The binder covers a patch of ribosome maturation factor RimM made of an exposed strand edge, the hydrophobic side chains beside it, and surrounding loops rich in charged residues. Every structure here is computed, and every verdict on binding comes from a prediction rather than a measurement.

Target sequence: MAAEPLPRFSRSAIRHLPFMRIAVGIIRKAHGVRGEASVEPWTDSAERFAELEEVTLVSPDESSTRNMRIESTREHLGRALVKFAGIDRPEDVQTLQGWTVEIPEEEARELEEGEYFLHDLVGLTLFDANGNERGVVKDVIEGSGGLLLQVQRTDGKTFELPFAAELCTEIDLHKKRMTVTLPEGLDDLDAVE

Starting minibinder, 63 residues: MRLVDATVYRRRDGSFFVEFESGRVIEVGRRMLRQMVPDPRLLRRAIENDPDEPVPVRVRDPR

This is the structural model for those sequences.
């Protein structure tokens, strides 16, 4: 290699397959008169369902799906009593008997410390240690030394930043920001204009 | 009750993924896994194996 190699990644990002769903339980019957569905959890606890906000219901023959929002969940005798938005009557729940409650793999998969989904990195705003905005992540590119963030500056120019812990020192997905340490000249700001 | 082929992966958090030959995957806890895997030797292997190492099993589909 004629050029100095990029730093090794100490962070990782996982591309997930959004077409893959994981079933966490099955609708068994209606409960009460307000449209609660009694769901048999396949997990160890009905509390798993309290973490869910949006799910896909899949028919027993898998020919039909419905995306649903969960309004509330409570535990009753080892079942999850789930109120779906727009399902307000017990006979509506009865049409869903035998349907599975499914979530995307990325919602079921436990990320290890330092792992991120690629789609969560796109759109983050980069700030240097002094708090100055340095750009926005537009894409994540696989390079020969690992992952590169394609960053667009406010002037429209772009640069590539290795996705490494020594450069990407803090990532706050909630605030959609990343703290970075830019090597001299990487974004070309100090060299030109 | 009909048994089908599947693969069990133990997760680090103590839950399990069960992948059916169709490609369908379910997330189960230990109690559900015990109900699904009638062969006690295969059940023991699935529970005691290293995390994320595949264990072939025959299972009852919980649907």
């Amino acid at each position: 290699m004629a050029a100095e190699p990029l730093p090794r990644f100490s962070r990782s990002a996982i591309r997930h397959l959004p077409f893959m769903r994981i079933a966490v339980g099955i609708i068994r019957k209606a409960h009460g008169v307000r449209g609660e569905a009694s769901v048999e959890p396949w997990t160890d606890s009905a509390e798993r369902f309290a973490e869910l906000e949006e799910v896909t219901l899949v028919s027993p023959d898998e020919s039909s799906t419905r995306n649903m929002r969960i309004e509330s969940t409570r535990e009753h005798l080892g079942r999850a009593l789930v109120k779906f938005a727009g399902i307000d009557r017990p006979e509506d729940v009865q049409t869903l008997q035998g349907w599975t409650v499914e979530i995307p793999e990325e919602e079921a998969r436990e990320l290890e410390e330092g792992e991120y989904f690629l789609h969560d990195l796109v759109g983050l705003t980069l700030f240097d240690a002094n708090g100055n905005e340095r750009g926005v992540v537009k894409d994540v590119i696989e390079g020969s030394g690992g992952l590169l963030l394609q960053v667009q500056r406010t002037d429209g120019k772009t640069f590539e930043l290795p996705f490494a812990a020594e450069l990407c020192t803090e990532i706050d997905l909630h605030k959609k920001r990343m703290t970075v340490t830019l090597p001299e000249g990487l974004d070309d700001l100090d060299a030109v204009e | 009750m009909r048994l089908v082929d599947a693969t069990v992966y133990r997760r680090r958090d103590g839950s399990f993924f069960v992948e059916f030959e169709s490609g369908r995957v379910i997330e189960v806890g230990r109690r559900m896994l015990r109900q699904m895997v009638p062969d006690p030797r295969l059940l023991r292997r699935a529970i005691e194996n290293d995390p994320d190492e595949p264990v072939p099993v025959r299972v009852r589909d919980p649907r």

At the start, the binder's third strand pairs with the backbone of target A23, while its first helix and C-terminal tail lie against target W42. Each design mutates the running best, initially this starting sequence, and only improvements carry forward.

How does G29S affect the binder's recognition of the target?

Result: Predicted recognition suffers. In the loop after the third strand, serine keeps glycine's backbone hydrogen bond to target W42, touches T43 and bonds to D44. However, binder R30 and R31 lose their backbone bonds to D44, which may outweigh the gain in this setting.

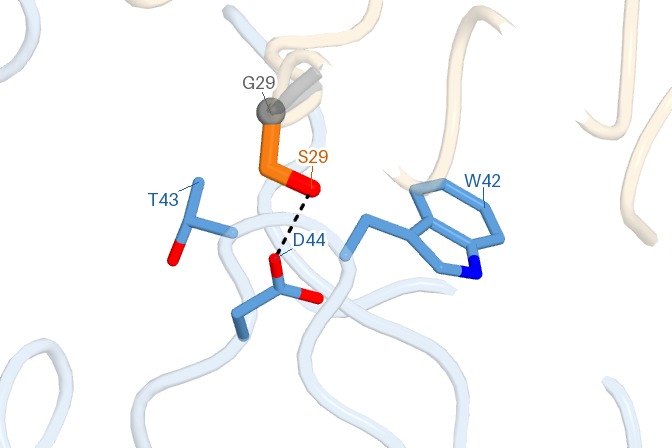
G29S beside target W42, T43 and D44, with the old side chain gray, the new one orange and target residues blue. Throughout, dashed lines are the polar contacts of just the one model drawn; the text counts only contacts that most of the models share.

True or false: with R12E, F17L, R24E and M32Y, the binder no longer binds as well as the running best?

Result: True, it is predicted to bind far less well, and the model cannot place it reliably. Binder R12 and R24 form salt bridges with target E112 and E62, so reversing their charges plausibly brings repulsion, although the blame cannot be divided among the four mutations.

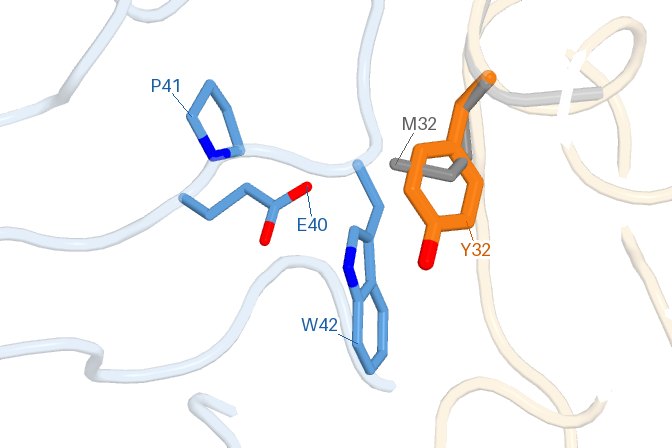
M32Y with target E40, P41 and W42.

Does I26M do anything to binding at all?

Result: Not really, it is predicted to be neutral. This third-strand side chain stays against target W42 but leaves A23. Binder E19 and V25 gain contact with target F19, while binder R63 loses a backbone bond to target R28. The changes seem to cancel, and isoleucine stays.

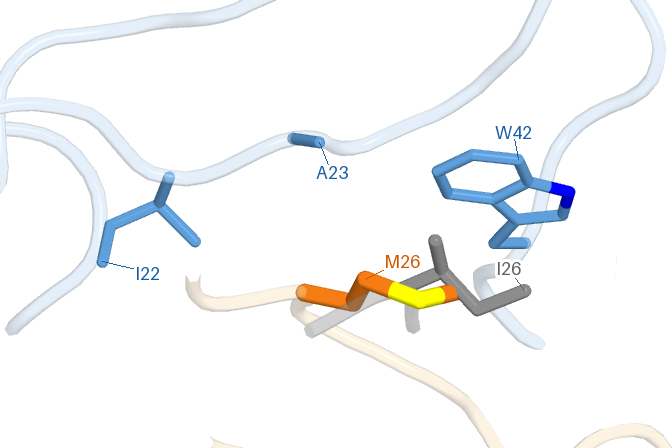
I26M with target I22, A23 and W42.

Could you check whether P62V gives the target a stronger partner than the running best?

Result: No, a weaker one in the prediction. Valine still touches target W42, but binder residues 62 and 63 lose their backbone bonds to target R28, and R63 leaves W42. Proline's rigid ring probably holds the tail in shape for these contacts.

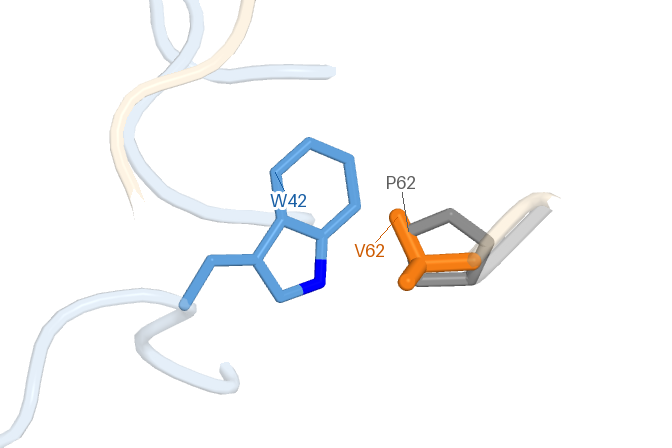
P62V with target W42.

What is the effect of E27I on recognition?

Result: Modelled recognition suffers, and the binder's placement becomes uncertain. In the running best, E27 on the third strand pairs with target A23, rests against V24 and T43, and forms a salt bridge with R48. Isoleucine cannot supply that charge, a likely reason for the loss.

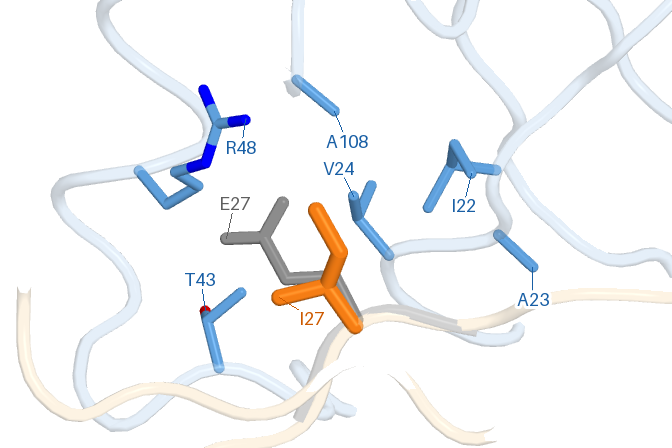
E27I with target A23, V24, T43 and R48.

True or false: F17L, E19Q, R24Q and M32L together leave binding weaker than in the running best?

Result: False; predicted binding improves, and this becomes the running best. On the second strand, binder L17 keeps target I22 and trades A108 for F19, which binder Q19 also reaches. On the third, Q24 replaces the salt bridge to target E62 with packing there and hydrogen bonds to T100 and E102. Binder S22 now bonds to E62, and L32 stays on target W42. The wider polar network and added aromatic contact may both help, but no mutation is tested alone.

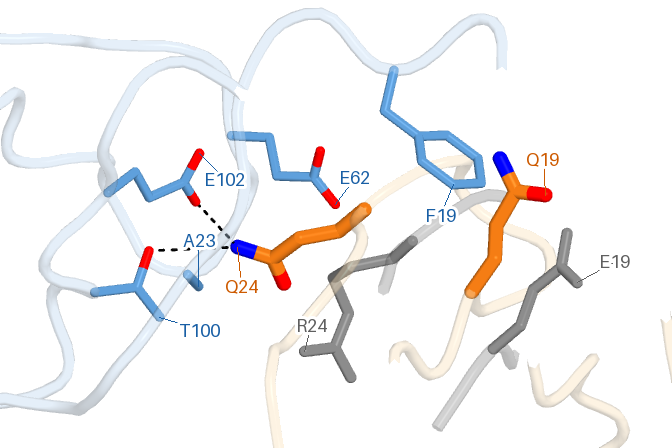
R24Q and E19Q with target F19, E62, T100 and E102.

Do I26F and R63P together do anything to binding?

Result: Yes, they greatly weaken predicted binding, leaving no dependable pose. Binder I26 and the terminal R63 both lie against target W42 in the running best, and R63 also bonds through its backbone to target R28. Phenylalanine might crowd the site or proline might distort the tail; this design cannot distinguish the two.

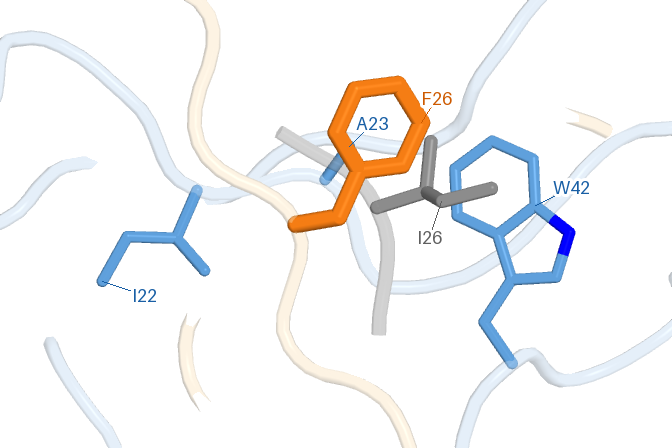
I26F with target I22, A23 and W42.

Does R11Q give the target a stronger partner than the running best?

Result: No, the model indicates a weaker one. Binder R11, on the first strand, bonds to the backbone of target A108 despite the like charge of nearby R109. Glutamine still touches R109 but loses that bond, and the binder shifts. Binder D13 gains a salt bridge to R109, while S22 and Q24 lose their bonds to target E62, T100 and E102. The long arginine seems to anchor the alignment.

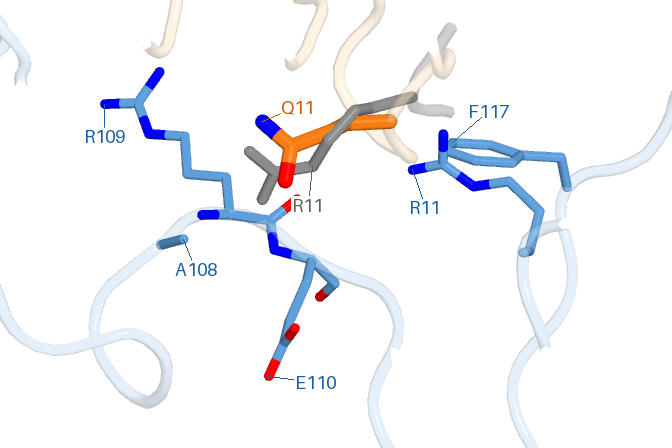
R11Q with target A108, R109 and E110.

Can you help me understand how I26Y affects recognition?

Result: Predicted recognition looks essentially the same, so isoleucine stays. Tyrosine covers the same target residues, A23 and W42, while hydrogen bonds rearrange elsewhere. Since a ring fits here, R63P becomes the likelier cause of the earlier loss with I26F.

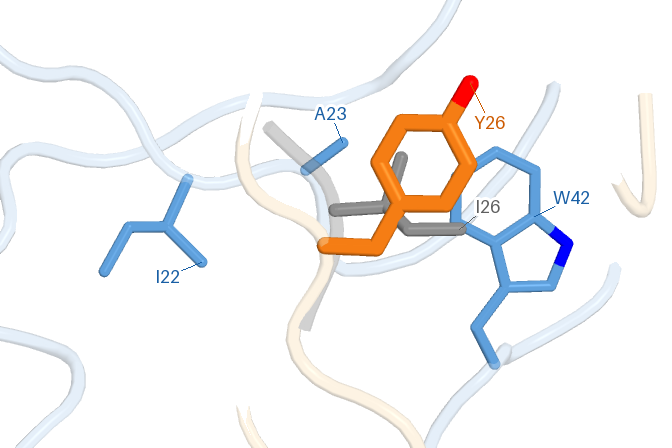
I26Y with target I22, A23 and W42.

True or false: with S22D, the binder no longer binds as well as the running best?

Result: True, it is expected to bind less well. The loop serine's hydrogen bond to target E62 disappears, and binder Q24 loses contact with target E62 and T100. Aspartate probably suits this spot poorly because it puts a negative charge, in place of a hydrogen-bond donor, beside a glutamate.

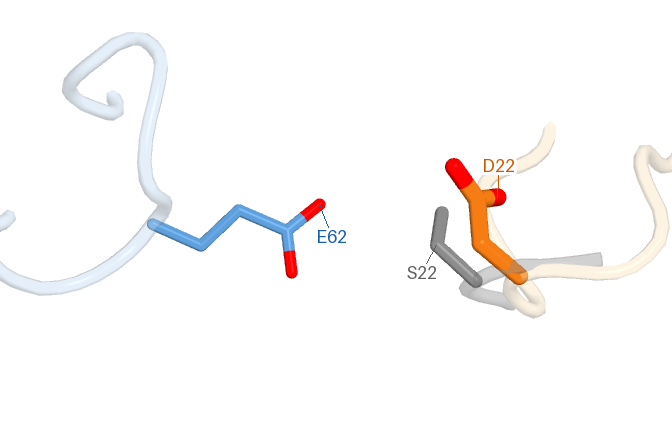
S22D with target E62.

Does R12Y change binding at all?

Result: Yes, it weakens computed binding. This loop arginine forms a salt bridge with target E115 in the running best, whereas tyrosine lies against R109, E112 and E115. Beside these glutamates, extra packing apparently cannot replace a complementary charge.

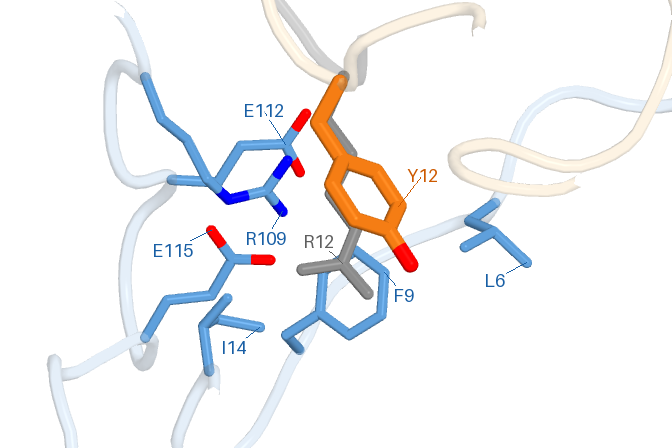
R12Y with target R109, E112 and E115.

Could you check whether L17F with P62F makes a stronger partner?

Result: No, a weaker one is predicted. Binder F17 adds contact with target A108 and R109, but F62 only grazes target R28, giving up proline's backbone bond there and its contact with W42. Binder S22 and Q24 also lose contacts. The tail is a reasonable suspect, given P62V, though either mutation could contribute.

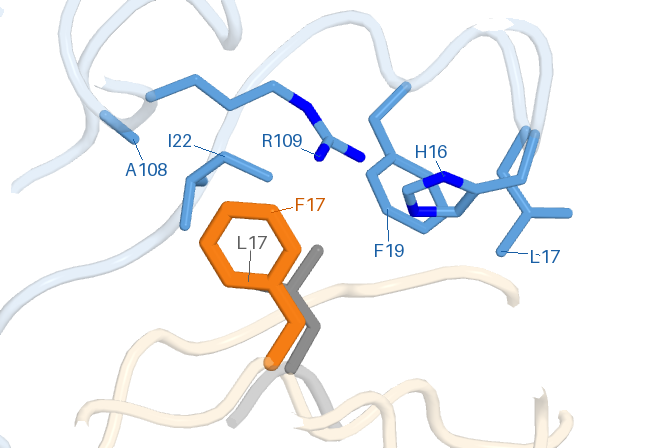
L17F with target F19, I22, A108 and R109.

How does G29S affect recognition when made on the present running best?

Result: Predicted recognition improves, and the mutation is kept. Serine again retains the backbone bond to target W42, touches T43 and bonds to D44. Binder R30 still loses its bond to D44, but this time R31 loses nothing, and binder Q24 and V28 gain contact with target A23 and W42, respectively. The intervening mutations seem to change how well serine is accommodated.

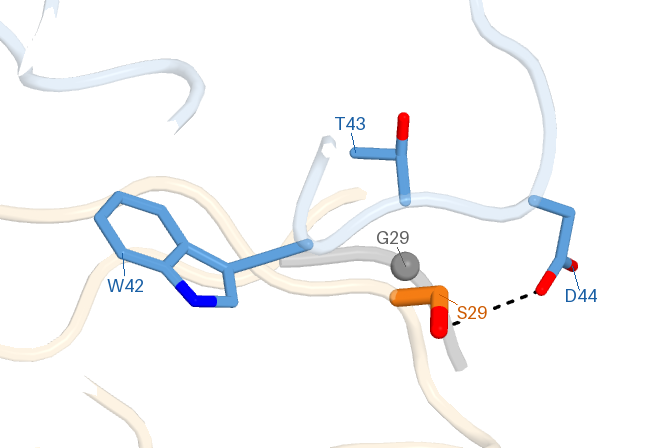
G29S with target W42, T43 and D44.

True or false: with E27R and L32Q, binding falls below that of the running best?

Result: True, predicted binding falls far below it, and no trustworthy pose emerges. E27R turns the salt-bridge partner of target R48 into a like charge, while L32Q puts a polar amide where the helix meets target W42. The result for E27I points toward the charge reversal, without isolating it.

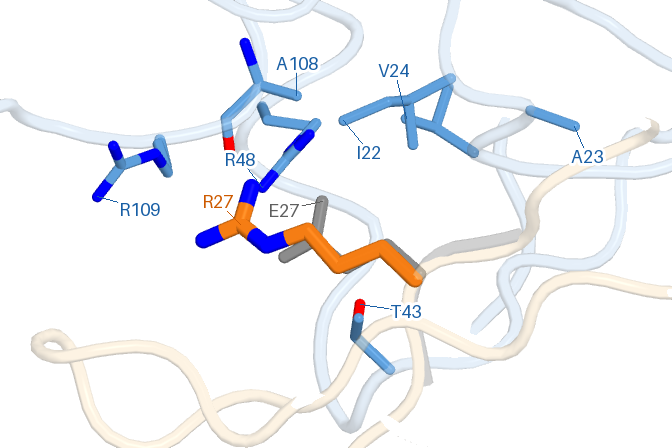
E27R with target A23, T43 and R48.

Does S15T do anything to binding?

Result: Yes, it strengthens predicted binding and carries forward. Neither side chain at this second-strand position makes lasting contact with the target, and binder R12 loses its packing and salt bridge with target E112. The contacts do not explain the gain.

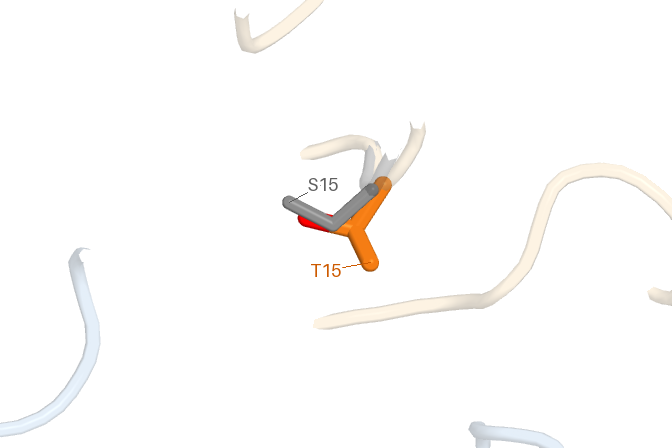
S15T, with no target residue near enough to be drawn.

Do D13S and L32K give the target a stronger partner than the running best?

Result: Yes, a stronger partner in the prediction, and both are kept. Binder D13, in a loop, has no steady contact, and serine only brushes target E110. Lysine keeps leucine's contact with target W42, presumably through its hydrocarbon stem. Both mutations make the binder more positive, which may suit the target's acidic loops, but their separate effects are unknown.

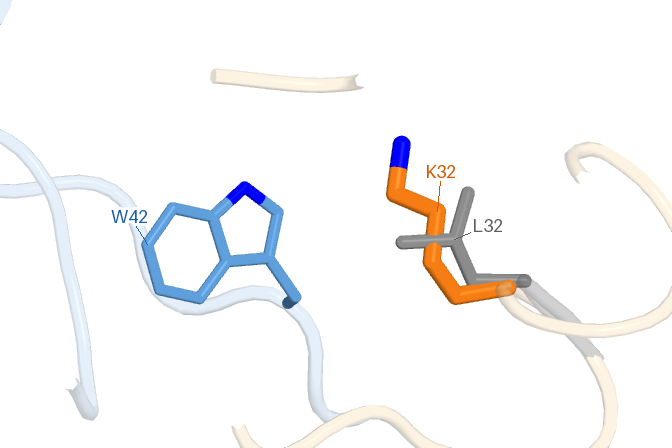
L32K with target W42.

This last design is the best overall and is predicted to bind far better than the start. Relative to that sequence, it carries D13S, S15T, F17L, E19Q, R24Q, G29S and M32K.

Final sequence: MRLVDATVYRRRSGTFLVQFESGQVIEVSRRKLRQMVPDPRLLRRAIENDPDEPVPVRVRDPR

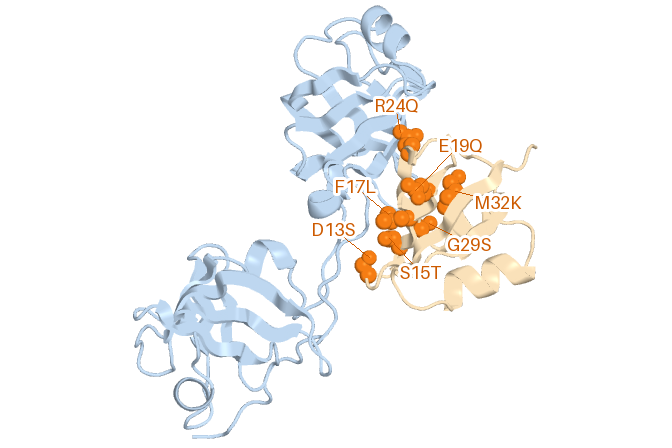
The whole final complex, with the target pale blue, the binder pale orange and side chains that differ from the start as orange spheres.

The predictions favor a binder whose V25 and E27 pair with the backbone of target A23, with the glutamate also meeting target R48. Around this strand, they favor binder L17 and Q19 against target F19, and neutral hydrogen-bonding side chains at binder 22, 24 and 29, facing target E62, T100, E102 and D44. The benefit of S29 depends on the rest of the sequence.

Target W42 is best surrounded by side chains with nonpolar surface: isoleucine, methionine or tyrosine at binder 26, leucine or lysine at 32, and the tail's P62 and R63, which also hold target R28. Arginines are preferred at binder 11 and 12, near target residues 108 to 115. The predictions argue against removing the acid at binder 27, adding one at 22, replacing the proline at 62, or trading a salt bridge for bulk at 12.